# A nanobody against a dinitrogenase iron-molybdenum cofactor biosynthesis protein

The target was the dinitrogenase iron-molybdenum cofactor biosynthesis protein from Candidatus Verstraetearchaeota.

Target sequence: MKLAIVTDDGVNVSKHFGRAPYYLVVEVEGSSIKEKRLVPKLGHGQFHHGAHQQESRGPHMGSDQKHRAIINPISDCQVVICGGMGMGAYQSLILNGIRPIITNIDRAEEAIDAYLNGRIEDHPELIH

Starting nanobody, numbered sequentially along the chain: QVQLVESGGGLVQAGGSLRLSCAASGFTDSVWRMEWYRQAPGKEREGVATLLQGGHGTRYADSVKGRFTISRDNAKNTVYLQMNSLKPEDTAVYYCNVYADSGSPPLFEYWGQGTQVTVSA

Structure prediction before any mutation:
């Protein structure tokens, strides 16, 4: 299975799903880490121009298409871990079959370990 | 206890069709993903088709797009894989896979035992 950690630097869990420039994608087998790689993620600012240009062509294409583009690089991941996100992003992850986990853990390595050991806590009250 | 039972495999000639079924039982929790995988001899297991939560979409490997269709019967808690225009390279053991949780992380991964599909030239 694959986990995606939303991160600004590959080391810390980002509190900002929309602005973060990377996913740290971790492939696991059982409780063992097989591979980690840093995957570029589309940021919030990259959609302002495109979203305005396409609004007139599709009545339901705005935020859904934007979230699909952000989520597409992790479409093969089963879980995404972040320190915070908007409700729209949260719902889009669910619709794409990706279990969102909102954590107060600051370090990515600790969040991965907590997940693999079944100790990670989900904090959906931190959705902003 | 969660159980996944695949059926519908067999021997078929190229150009033929098969319908695989995955009957899921014992689920009391949230199911996040339902998928079909396959493994040919000497190859790694690969994803074939995914049914996303809420019925809002499907995803297919490029090699099967337009030929395979994943669907679900919610009343029977059964996932199907309709395989049309079968090719010899589709020969593999096909596995049903489910990710589910008990209302809190982590996700648990469940696999069926697999069903053999053999496509002869």

Binding was never measured; every structure and outcome described here is a computational prediction.

## CDR3 and the surface from target Gln78 to Tyr115

The first mutant changed binder Ser104 to Asn and Leu107 to Tyr. Ser104 had only grazed target Arg99, while Leu107 had nestled against target Gln78, Val79 and Arg99, its backbone hydrogen-bonded to Tyr115. The pair was predicted to impair binding severely, leaving the starting design as the incumbent. No reliable complex emerged. Tyrosine may have been too bulky for the leucine's niche, although the asparagine could also have been responsible.

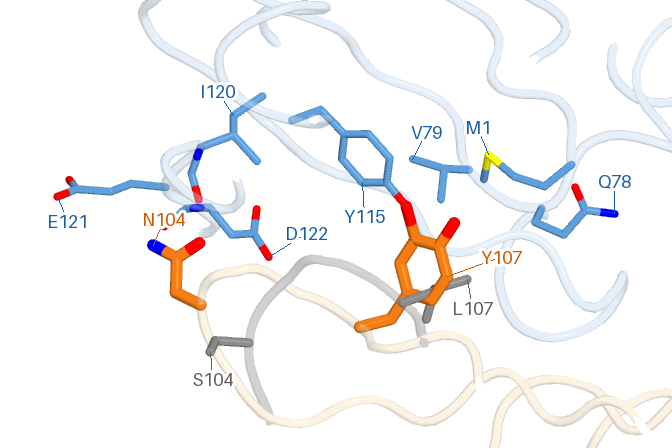
Leu107 to Tyr and Ser104 to Asn, with old side chains in gray, new ones in orange, and target residues including Gln78, Val79 and Tyr115 in blue. Dashes in these pictures mark polar contacts in a single prediction; the description keeps to bonds found in a majority of the models.

Next came Tyr99 to Asn and Pro106 to Val. The tyrosine had rested on target Met1 and Gln78, the proline on target Tyr115 and Gly118. This mutant was predicted to improve binding greatly and became the incumbent. Asn99 only brushed the tyrosine's partners, and Val106 kept the Tyr115 contact. Binder Trp32 left target Pro100, but hydrogen bonds appeared from Trp32 to the target Gly97 backbone, from binder Glu35 to target Gln78, and from the binder Ser104 backbone to target Arg99. Removing the ring perhaps let these polar groups meet, though neither change was tested alone.

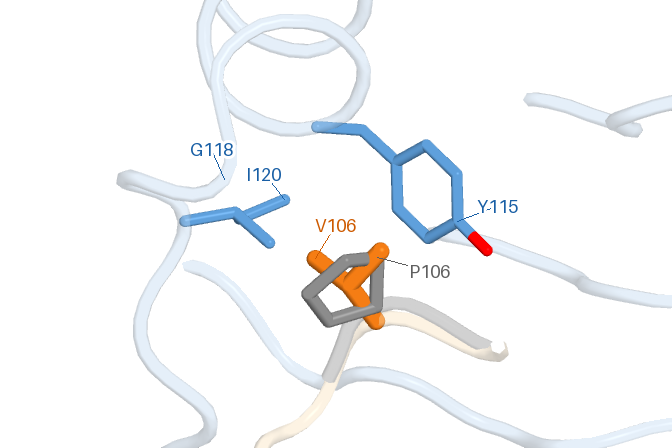
Pro106 to Val, beside target Tyr115, Gly118 and Ile120.

Binder Asn99, at the fringe of target Met1 and Gln78, was then changed to Asp, and Ser104, whose backbone bonded to target Arg99, to Gly. The combination was predicted to be very harmful. Both positions kept their contacts, but the new hydrogen bonds of binder Trp32 and Glu35 vanished, and binder Pro105 parted from target Glu121. Aspartate may have repelled Glu35, or glycine may have slackened the loop.

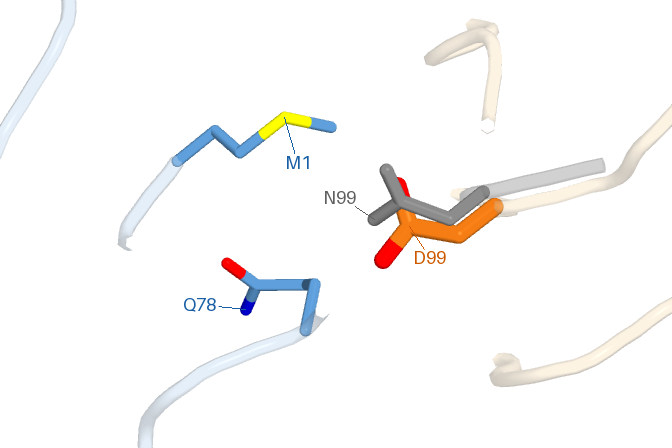
Asn99 to Asp, near target Met1 and Gln78.

The same two residues, with the same partners, were changed differently: Asn99 to Lys and Ser104 to Leu. Predicted binding was badly impaired, and the nanobody could not be placed with confidence. A long cationic side chain might have crowded target Gln78, while leucine might have disturbed a turn suited to serine.

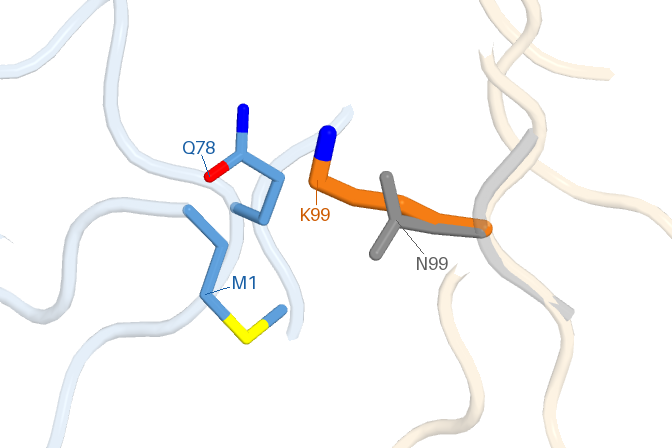
Asn99 to Lys, overlaid on the incumbent's pose near target Met1 and Gln78.

## CDR2 at target Asn96, and CDR3 around target Arg99

Another mutant combined Leu52 to Ile, at a contact with target Asn96, and Ser104 to His, at the backbone bond to target Arg99. It was predicted to be harmful. Ile52 added a contact with target Gly97, and His104 kept the bond while reaching target Gly118, but binder Pro105 lost target Ile120. The histidine possibly shifted the neighboring proline, trading useful nonpolar packing for a shallower contact.

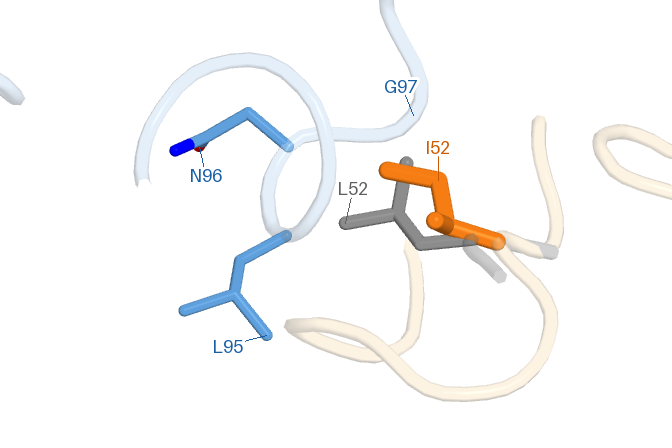
Leu52 to Ile, beside target Leu95, Asn96 and Gly97.

Asp101 to Glu was paired with Val106 to Arg. The aspartate had formed a salt bridge with target Arg99, and the valine had leaned on target Tyr115. These changes were predicted to impair binding. Both contacts survived, and Arg106 added hydrogen bonds to target Ser31 and the backbones of target Gly30 and Leu116. Despite some extra packing elsewhere, binder Trp32 and Arg33 lost their bonds to the target Gly97 backbone, and Arg33 drew away from target Gln78. The longer side chains may have tilted the nanobody, gaining bonds in CDR3 at the expense of CDR1.

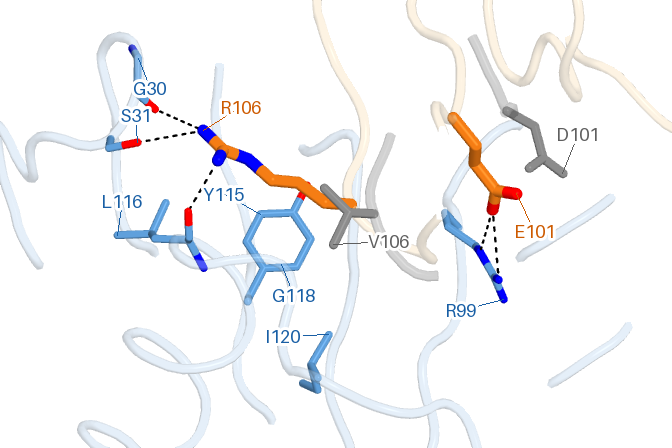
Val106 to Arg and Asp101 to Glu, with target residues including Gly30, Ser31, Arg99, Tyr115 and Leu116.

The next changes were Pro105 to Asp and Leu107 to Gln. Pro105 had lain against target Ile101, Ile120, Glu121 and Asp122, its backbone bonded to Arg99, while Leu107 had filled its niche by target Val79. A large impairment of binding was predicted, with no dependable arrangement of the two chains. Both changes put polar groups against nonpolar side chains, which probably made shedding water costly, and the aspartate would also have faced acidic neighbors.

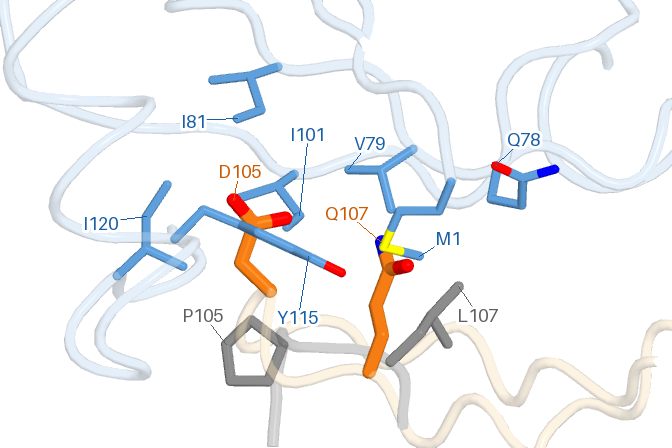
Pro105 to Asp and Leu107 to Gln, overlaid on the incumbent's pose among target residues including Gln78, Val79, Ile101 and Ile120.

Asn99 to Tyr restored the original residue where asparagine had skimmed target Met1 and Gln78, and Val106 to Ile enlarged the side chain on target Tyr115. Relative to the incumbent, this was predicted to be harmful. Tyr99 regained its old packing and Ile106 reached target Gly118, but the hydrogen bonds of binder Trp32 and Glu35 disappeared. They had also been absent from the starting design, which suggested that the tyrosine obstructed them whether position 106 held proline or isoleucine.

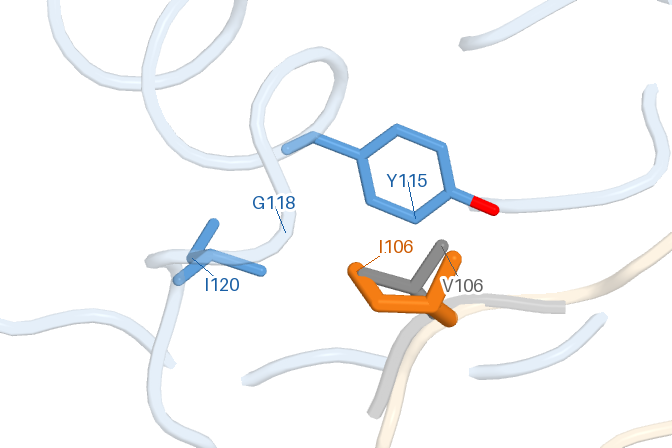
Val106 to Ile, beside target Tyr115, Gly118 and Ile120.

Leu52 to Tyr came with Phe108 to Leu. Leu52 had touched target Asn96, whereas Phe108 had no lasting partner on the target. The pair was predicted to be helpful and joined Asn99 and Val106 in a new incumbent. Tyr52 spread across target Leu95, Asn96 and Gly97, while Leu108 made no persistent contact. A broad ring covering the end of the target helix was the likelier explanation, but an indirect effect of Leu108 could not be excluded.

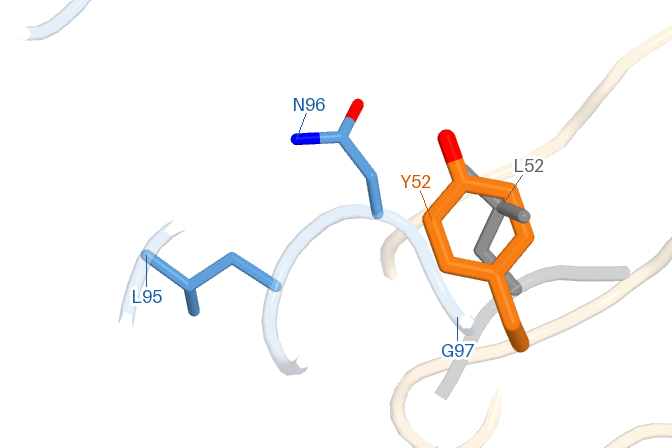
Leu52 to Tyr, beside target Leu95, Asn96 and Gly97.

## The rim of CDR1 and CDR2, and the CDR3 turn

On this background, binder Asp29, which had no regular target contact, was changed to Phe, and Asp101, the salt-bridge partner of target Arg99, to Glu. The mutant was predicted to be very harmful and gave no trustworthy complex. Glutamate had preserved the bridge earlier, so it was capable of that pairing. Its extra length may nevertheless have strained the fit, or phenylalanine may have reshaped CDR1.

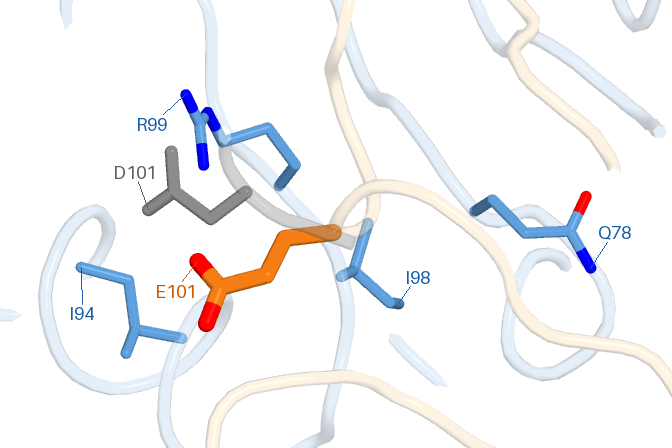
Asp101 to Glu, overlaid on the incumbent's pose near target Gln78, Ile94, Ile98 and Arg99.

Tyr52 to Asp and Pro105 to Asp replaced the ring over target Leu95 to Gly97 and the ring against target Ile101 and Ile120. Binding was predicted to be greatly impaired, and the nanobody's position was left uncertain. As in the earlier Asp105 mutant, a carboxylate beside target Glu121 and Asp122 was a plausible cause, here perhaps compounded by the loss of aromatic surface in CDR2.

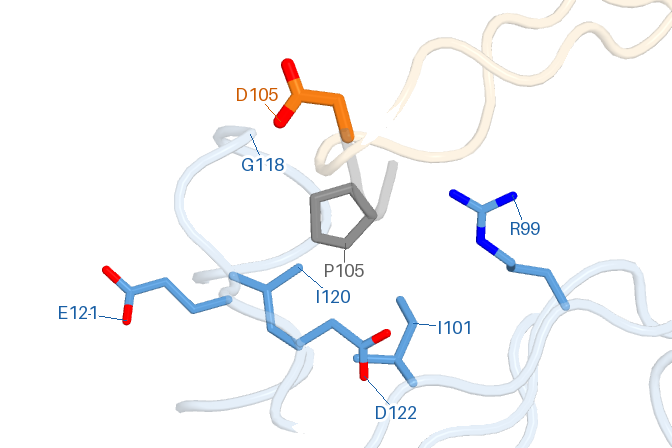
Pro105 to Asp, overlaid on the incumbent's pose among target residues including Ile101, Ile120, Glu121 and Asp122.

Ser30 to Pro and Gly54 to Ile altered two binder residues that had made no consistent contact with the target. Together they were predicted to impair binding. Ile54 reached target Ile94, and Pro30 remained without a partner. The contacts did not explain the result, though adding a proline or removing a glycine can restrict the shapes open to a loop.

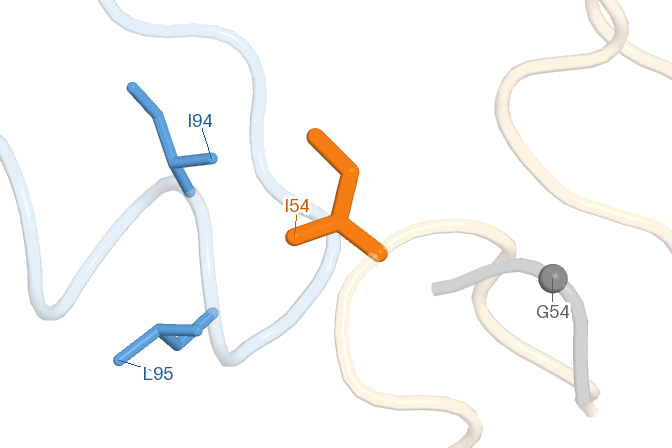
Gly54 to Ile near target Ile94 and Leu95, with the incumbent overlaid on the mutant's pose.

Asp29 to Phe, outside the contact surface, was next combined with Ser104 to Gly, at the backbone bond to target Arg99. The prediction was for severe harm to binding, and no convincing docked structure was obtained. Glycine can make the same backbone bond as serine, so any cost at that position more likely came from added flexibility.

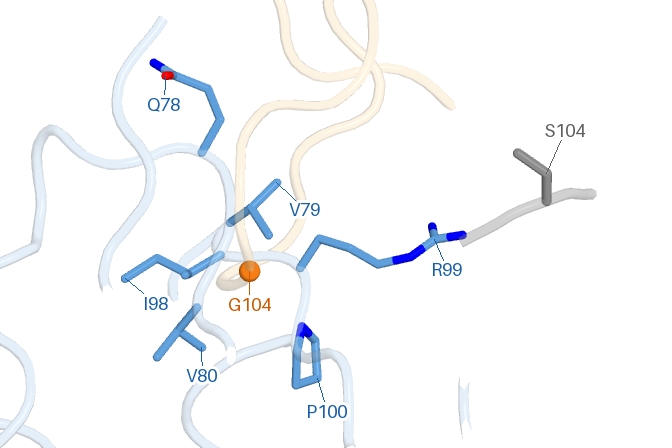
Ser104 to Gly, overlaid on the incumbent's pose with target residues including Ile98, Arg99 and Pro100.

Ser104 to Gly was also tried with Ser30 to Pro; of these binder serines, only Ser104 had engaged the target, at Arg99. This pair was predicted to impair binding sharply, with no well-defined binding mode. Gly104 had now fared very poorly alongside three different changes, which implicated the glycine without isolating it.

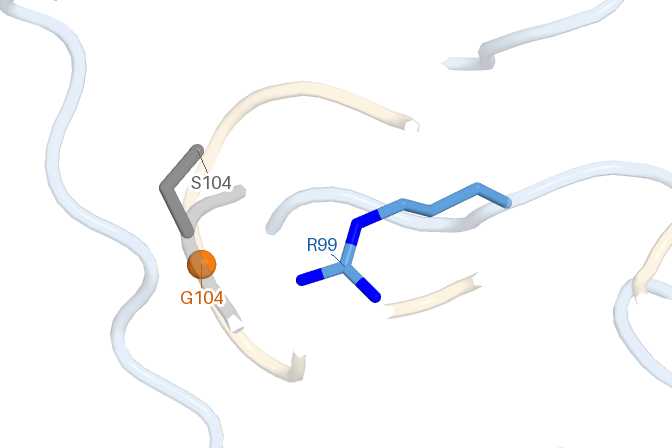
Ser104 to Gly, beside target Arg99.

Gly54 to Ile, at a position with no stable target partner, was joined to Asp101 to Glu, at the salt bridge with target Arg99. The mutant was predicted to be highly harmful. Ile54 again met target Ile94 and the bridge persisted, but binder Trp32, Glu35 and Ser104 lost their hydrogen bonds to the target. Trp32 had also lost its bond when Glu101 accompanied Arg106, suggesting that the longer acid kept its bridge by displacing the surrounding interface.

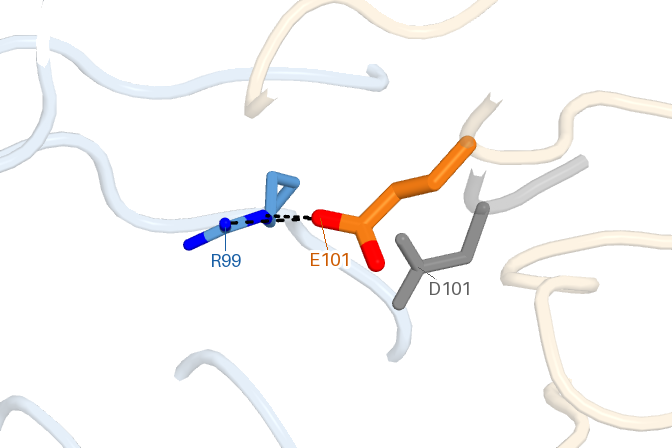
Asp101 to Glu, beside target Arg99.

## The whole interface

The best design carried Leu52 to Tyr, Tyr99 to Asn, Pro106 to Val and Phe108 to Leu. It was predicted to bind far better than the starting nanobody, with moderate confidence in the modelled interface.

Final sequence: QVQLVESGGGLVQAGGSLRLSCAASGFTDSVWRMEWYRQAPGKEREGVATLYQGGHGTRYADSVKGRFTISRDNAKNTVYLQMNSLKPEDTAVYYCNVNADSGSPVLLEYWGQGTQVTVSA

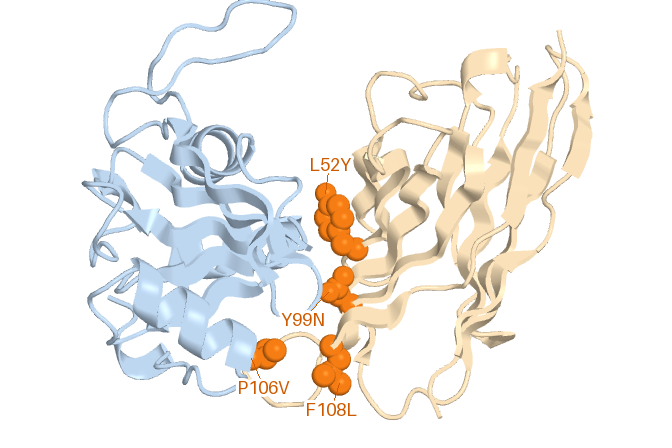
The final complex, with the target in pale blue, the binder in pale orange, and side chains that differ from the start as orange spheres.

The predictions favored a binder that satisfied the target's exposed backbone. Binder Trp32, Arg33 and Arg59 between them bonded to it at Ser75, Cys77, Asn96 and Gly97, while binder Glu35 engaged target Gln78; none of these was varied. Target Arg99 was best met by a short acid at binder position 101 and the backbone of Ser104. Nonpolar Pro105, Val106 and Leu107 covered target Ile101, Ile120, Tyr115 and Val79. A small neutral residue was preferred at binder position 99, and an aromatic ring at 52.

Because changes came in pairs, individual preferences remained inferences. The predictions disfavored mutants with bulk or charge at binder position 99, glutamate at 101, any tested replacement of Ser104 or Leu107, arginine at 106, isoleucine at 54, or aspartate at 52 or 105. Above all, they favored keeping the hydrogen bonds around target Gln78, Gly97 and Arg99 over adding contacts elsewhere.